Side-chain swaps in a minibinder for gamma-glutamylcyclotransferase

Our target is a bacterial gamma-glutamylcyclotransferase.

Target sequence: MLYFAYGSNLWNQQMESRCPQYKKIGTGRIDGWRWIITSRGYASIVESEADYLLGTVFELSESDLLNLDRFEGVTRGSYYKEILQVNIEGKILDCMVYIDPVVEEGKPREEYINRINRGIVDAGLADDYVQRYLRPFVPAEALNKGFD

Starting minibinder: VDLSHLTFKARNLYHRKRFLINERTAERQARQRELFGPGGGLSPADEAAVAEEEAAFARILQWIEAKKGTKLTPEEEEALERALRAGQ

Here is the predicted structure of the unmutated complex.
């Protein structure tokens, strides 16, 4: 199963613990969608004609997919699955994505900020993408780390 | 469930309604446990409310399934979206 990650599963350490049999296929692009933080405080995507997503495509085993679905809360409806077309170096592949049914925008949970920033590095996301789409929601470091 | 004949907007509204119904049921269960401890189940009034929500949702799903393999008209899409937004 091909899986397109755009949130904290871009962080290699987290992805390895959730999906120990994963294979990293490469960087993917999806046109017509926009990255957000929902009011639940985590990443999702919404349709947006002029926008695009960057992320990592993974190949998952059956056991990895079951583990990831459980973590994402698919059975209880926390995230639902869609198949989207992902461009990987000029090839179009059908990949599963997780989507939050909540579409209202909000602030990231404090613990999530570091996980996203580690994922940005691990996935090698282009800086112009990060500045345009991620930084409006997620600062480059957690605000609680500093002293007054 | 197969929602492939719906627009993404309608699929999102479907999943949102499923999520909200699940959240309300969980809230009723948590309140029952808080007041009366584990194992009591829902009150008859709460059971009726949950059943009503599930039945209304089931009727929407039945309609969606009956439309499988057809293209929805704009009027049908609007009616479906209205039904999915109800009670939110």
């Amino acid at each position: 199963m091909l899986y397109f990650a755009y949130g904290s599963n871009l962080w290699n350490q987290q992805m390895e613990s959730r999906c120990p049999q994963y294979k990293k296929i490469g960087t993917g692009r999806i046109d017509g969608w926009r990255w957000i933080i929902t009011s639940r405080g985590y990443a999702s995507i919404v349709e947006s004609e002029a926008d695009y997503l960057l992320g990592t495509v993974f190949e998952l085993s059956e056991s990895d997919l079951l583990n990831l679905d459980r973590f994402e809360g698919v059975t209880r409806g926390s995230y639902y699955k869609e198949i989207l077309q992902v461009n990987i170096e000029g090839k179009i592949l059908d990949c599963m994505v997780y989507i939050d049914p909540v579409v209202e925008e909000g602030k990231p949970r404090e613990e999530y900020i570091n996980r996203i920033n580690r994922g940005i590095v691990d996935a090698g996301l282009a800086d112009d993408y990060v500045q345009r789409y991620l930084r409006p929601f997620v600062p480059a470091e957690a605000l609680n780390k500093g002293f007054d | 469930v197969d929602l492939s004949h719906l627009t993404f907007k309608a699929r999102n509204l479907y999943h949102r309604k499923r999520f909200l119904i699940n959240e309300r049921t969980a809230e009723r269960q948590a309140r029952q446990r808080e007041l009366f401890g584990p194992g009591g189940g829902l009150s008859p009034a709460d059971e009726a409310a949950v059943a009503e929500e599930e039945a209304a949702f089931a009727r929407i799903l039945q309609w969606i399934e009956a439309k499988k393999g057809t293209k929805l008209t704009p009027e049908e899409e609007e009616a479906l979206e209205r039904a999915l937004r109800a009670g939110q």

Every structure and every effect of a sequence change here comes from a computer prediction, with nothing measured.

We begin with Phe8Val, in the binder's first helix, and the modelled interaction gets weaker. The phenylalanine ring lies against the target's Trp33, Glu47, Glu82 and Ile99. With valine, the binder cannot be placed reliably, so we can only infer that a small branched side chain covers too little of this patch. The starting sequence remains our working design.

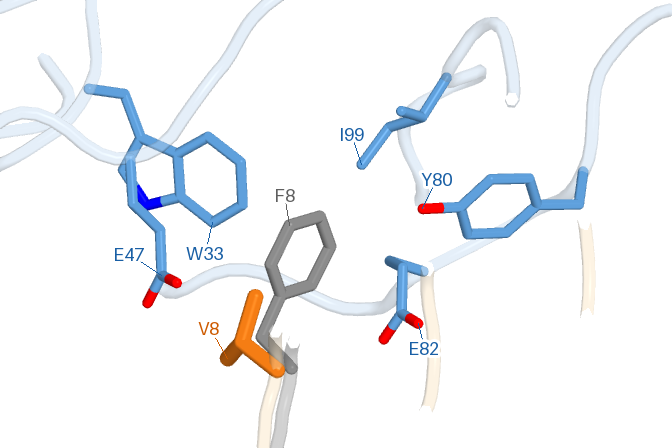
Phe8Val overlaid on the earlier pose, with the old side chain gray, the new one orange, and target residues Trp33, Glu47, Tyr80, Glu82 and Ile99 blue. Throughout, dashed lines are the polar contacts of just the one model drawn; only those that persist from model to model count as bonds in the text.

Further along that helix, Phe19Val leaves predicted affinity about the same. Phenylalanine touches the target's Arg40, Pro101 and Val102, whereas valine touches Gly77 and Pro101. Meanwhile, binder Glu23 gains a salt bridge to target Arg40, which may offset the loss of the ring. We keep Phe19.

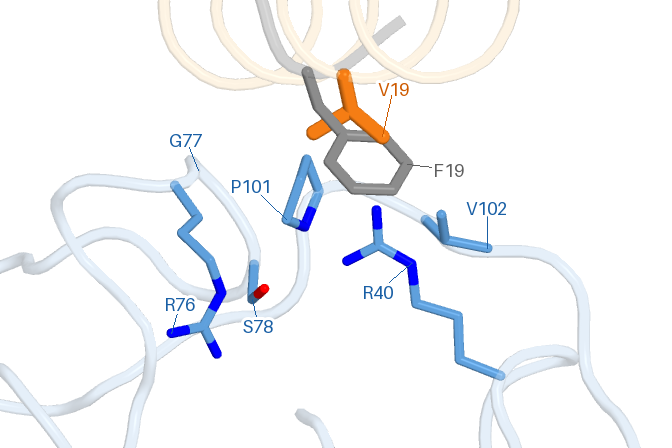
Phe19Val with target Arg40, Gly77, Pro101 and Val102.

Next, Phe8Ile is expected to reduce affinity. The ring that rests on target Trp33 and its neighbors is gone, and no dependable binding arrangement emerges. Isoleucine is thoroughly hydrophobic, so shape probably matters here as well as greasiness.

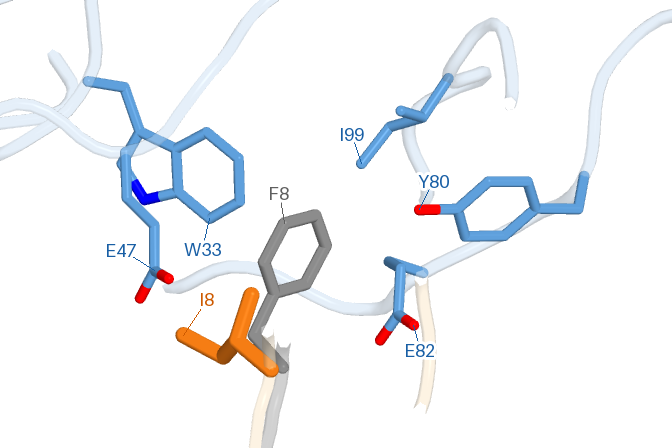
Phe8Ile overlaid on the earlier pose, near target Trp33, Glu47, Glu82 and Ile99.

With His15Ile, also in the first helix, the modelled interaction weakens. Histidine sits against target Tyr80, while the variant's placement is uncertain. A compact, flat, polar ring may suit that tyrosine better than a branched hydrocarbon does.

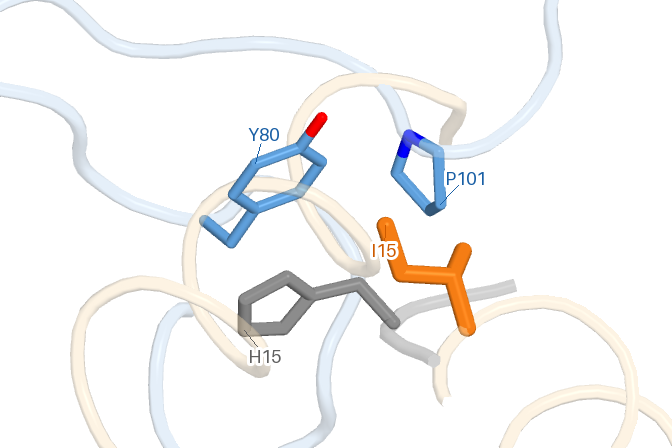
His15Ile overlaid on the earlier pose, beside target Tyr80 and Pro101.

Now take Arg11Lys, one helical turn back, which is expected to enhance affinity. Both side chains form a salt bridge with target Glu82. Elsewhere, binder Phe8 trades target Ile99 for Leu84, and binder Phe19 picks up target Gly77. The benefit may come from this small resettling around a preserved charge pair. Lys11 joins the working design.

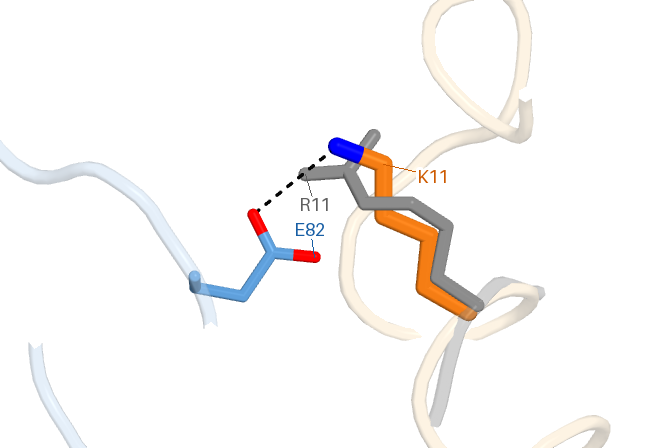
Arg11Lys with target Glu82.

The following round tries Phe19His, and the modelled interaction gets weaker. Phenylalanine now spans the target's Arg40, Gly77, Ser78, Pro101 and Val102, but histidine keeps only Pro101. The smaller, more polar ring seems to cover these loops poorly, and unlike valine it brings no compensating salt bridge elsewhere.

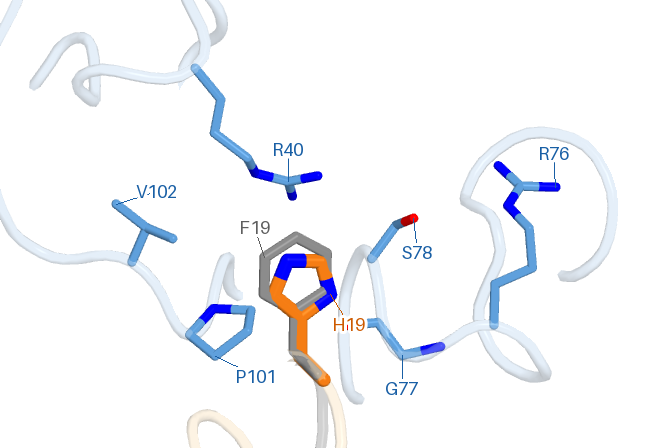
Phe19His among target Arg40, Gly77, Ser78, Pro101 and Val102.

Phe8His + Arg16Lys + Phe19Thr is expected to reduce affinity sharply. Both phenylalanines give way to smaller polar residues, and lysine replaces an arginine that leans on target Pro101 and pairs with target Glu104. The resulting complex is too uncertain to read. Lost hydrophobic packing is a plausible cause, but we cannot single out one swap.

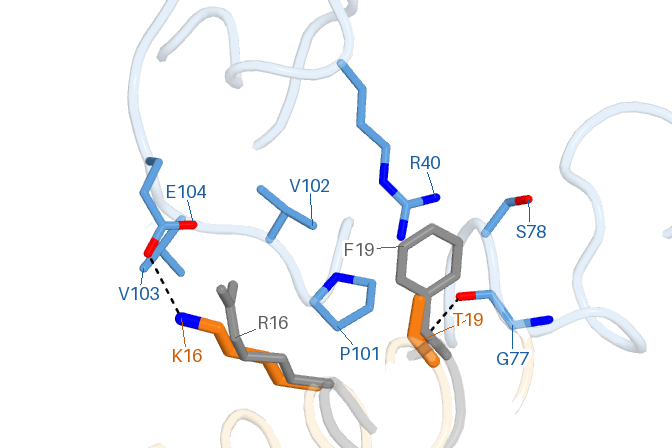
Phe19Thr and Arg16Lys with target Arg40, Pro101, Val102 and Glu104.

In the binder's second helix, Leu61Ala makes the modelled interaction stronger. Neither leucine nor alanine has any lasting contact with the target, so the contacts do not explain this. We carry Ala61 forward alongside Lys11.

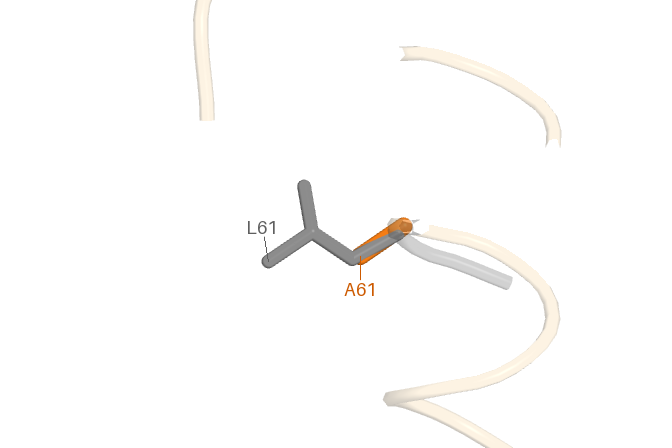
Leu61Ala, with no target residue near enough to draw.

Back in the first helix, Arg16Leu leaves the modelled interaction much weaker. Arginine offers packing against target Pro101 and a salt bridge to target Glu104, and the leucine variant has no trustworthy placement. Leucine cannot form that bridge, which may matter in this particular sequence background.

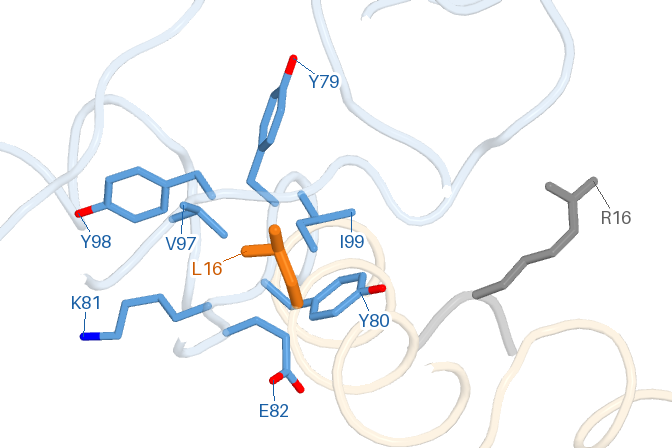
Arg16Leu overlaid on the earlier pose, with target Tyr80, Glu82 and Ile99 among the residues drawn.

For Phe8Arg, we expect a large reduction in affinity. Arginine still lies against the target's Trp33 and Glu47, and even forms salt bridges with Glu47 and Glu82. But the ring's packing against target Glu82 and Leu84 disappears, as does binder Lys11's packing against that glutamate. Charged groups pay a price for shedding water, and the new pairs apparently cannot replace a well-fitted ring.

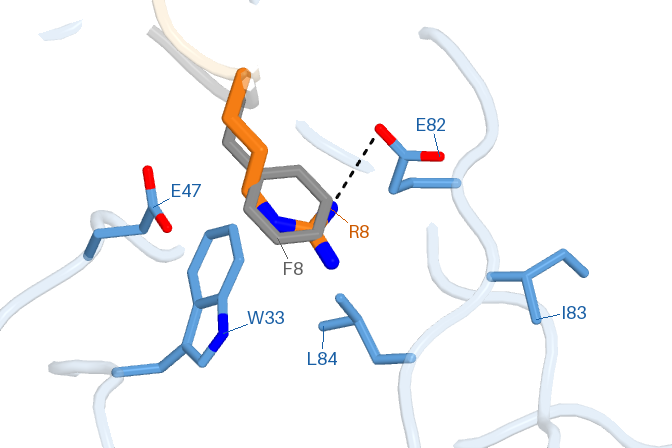
Phe8Arg with target Trp33, Glu47, Glu82 and Leu84.

With Phe8Tyr + Lys11His + Asn12Phe, the modelled interaction becomes far weaker. These swaps add a hydroxyl to the ring beside target Trp33, remove the lysine that pairs with target Glu82, and remove the amide that hydrogen-bonds to target Tyr80. Any of them could hurt, and the prediction gives no clear arrangement to inspect.

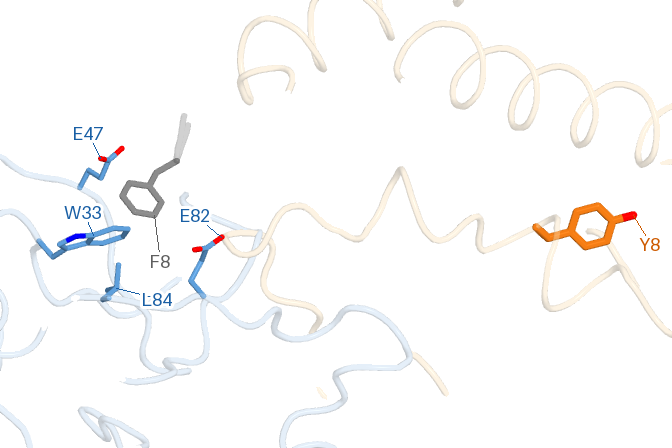
Phe8Tyr overlaid on the earlier pose, near target Trp33, Glu47, Glu82 and Leu84.

His15Trp is expected to reduce affinity greatly. Where histidine fits against target Tyr80, tryptophan leaves the binder's position unresolved. Its double ring may be too bulky. Taken with the isoleucine round, this suggests a preference for histidine's particular size and polarity.

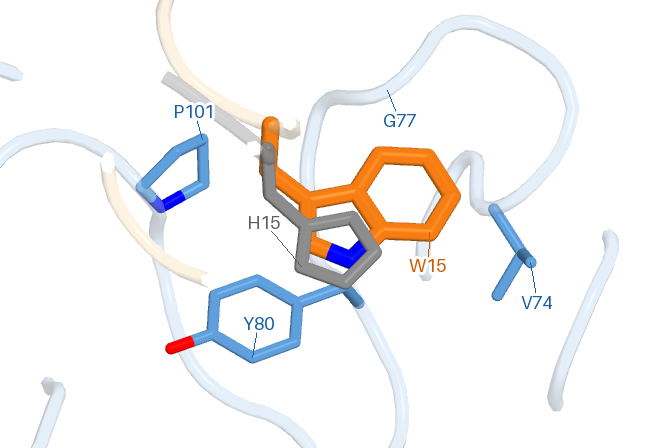
His15Trp with target Val74, Gly77, Tyr80 and Pro101.

Then comes Arg16Met, which weakens the modelled interaction. Methionine keeps the contact with target Pro101 and adds Val102, while binder Asn12 gains a hydrogen bond to the Pro101 backbone. In this background, those gains seem not to repay the lost salt bridge to target Glu104.

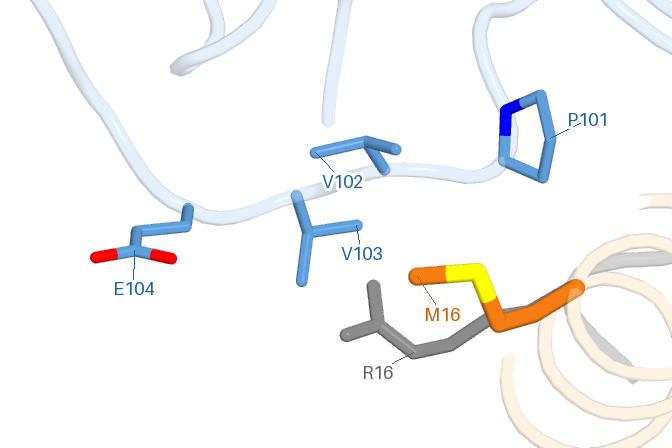
Arg16Met beside target Pro101, Val102, Val103 and Glu104.

With Lys11Arg + Arg16Leu + Gly39Asp, the modelled interaction becomes stronger. Arg11 keeps the salt bridge to target Glu82. Leu16 gives up target Glu104 and nestles against Pro101 and Val102. Binder Phe8 exchanges target Leu84 for Tyr80 and Ile99, and binder Asn12 now also presses against that tyrosine. Position 39, in a binder loop, makes no persistent contact before or after.

Remember that Arg16Leu alone fares very badly. Its effect evidently depends on Arg11, Asp39 or both, and we cannot divide the credit. All three swaps enter the working design.

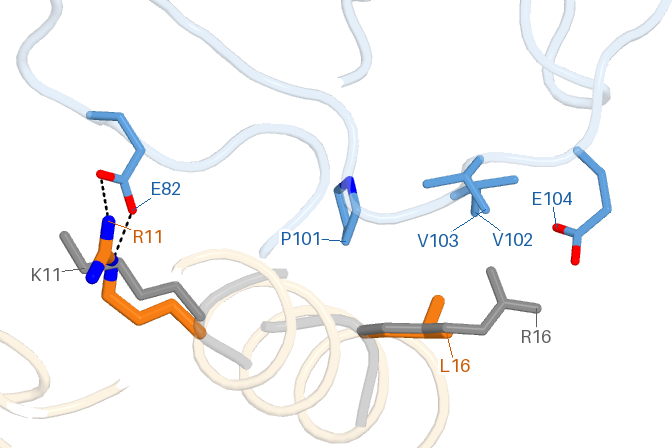
Arg16Leu and Lys11Arg with target Glu82, Pro101, Val102 and Glu104.

Arg11Phe + Leu16Lys + Phe19Tyr is expected to reduce affinity steeply. The swaps remove the charge that pairs with target Glu82, put a charge where leucine meets target Pro101 and Val102, and add a hydroxyl to the ring covering the target's loops. No convincing complex results, and the individual effects remain unknown.

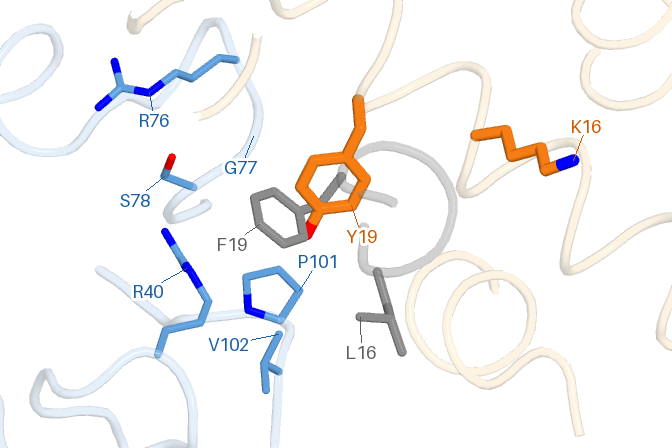
Phe19Tyr and Leu16Lys overlaid on the earlier pose, near target Arg40, Gly77, Pro101 and Val102.

Gly40Ala, in a binder loop, leaves the modelled interaction essentially unchanged. Neither residue engages the target consistently, which fits an added methyl group making little difference. We keep the glycine.

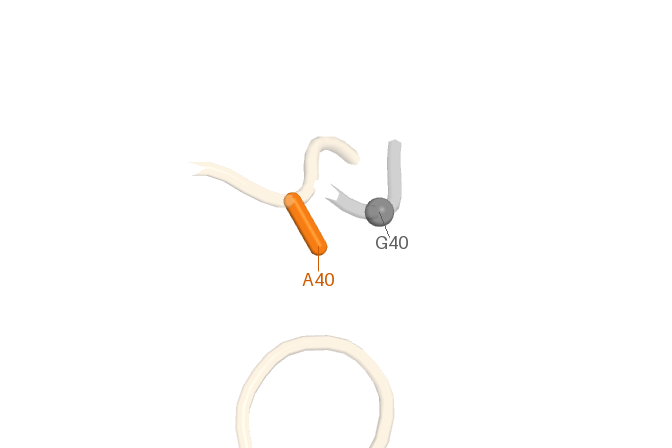
Gly40Ala, with no target residue near enough to draw.

The best design overall carries Arg16Leu + Gly39Asp + Leu61Ala, with position 11 back at its original arginine. Its modelled interaction is far stronger than that of the start, and its interface is predicted with confidence.

Final sequence: VDLSHLTFKARNLYHLKRFLINERTAERQARQRELFGPDGGLSPADEAAVAEEEAAFARIAQWIEAKKGTKLTPEEEEALERALRAGQ

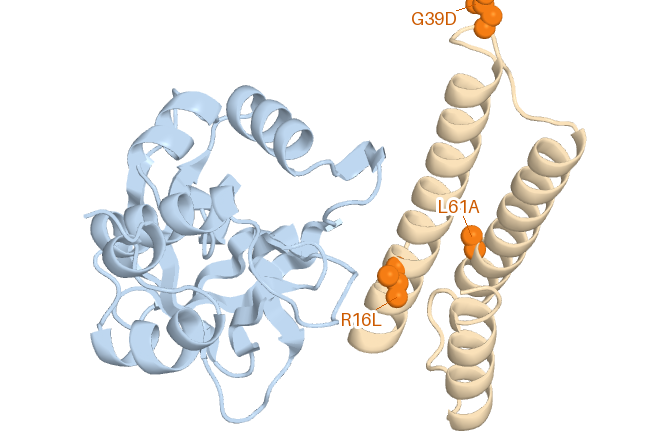
The whole final complex, with the target pale blue, the binder pale orange, and side chains that differ from the start as orange spheres.

So what does this target want? The predictions favor an interface carried by one face of the binder's first helix. They favor phenylalanine at position 8, against the target strands bearing Trp33, Glu47, Tyr80, Glu82 and Ile99, and a positive side chain at 11 to pair with target Glu82. Binder Asn12 hydrogen-bonds to target Tyr80 and the Pro101 backbone, and binder Asn22 to the backbone of target Arg76, though neither is tested alone. Position 15 does best with histidine against target Tyr80. At 19, phenylalanine covers the target's loops broadly, valine does about as well in the starting background, and histidine does worse.

Position 16 depends on its company. Alongside Lys11, the predictions prefer arginine reaching target Glu104, while leucine against Pro101 and Val102 works alongside Arg11 and Asp39. They also favor Ala61, away from the interface, for reasons the contacts do not show. They argue against branched aliphatic side chains or arginine at 8, isoleucine or tryptophan at 15, and assuming that an extra salt bridge will make up for lost packing.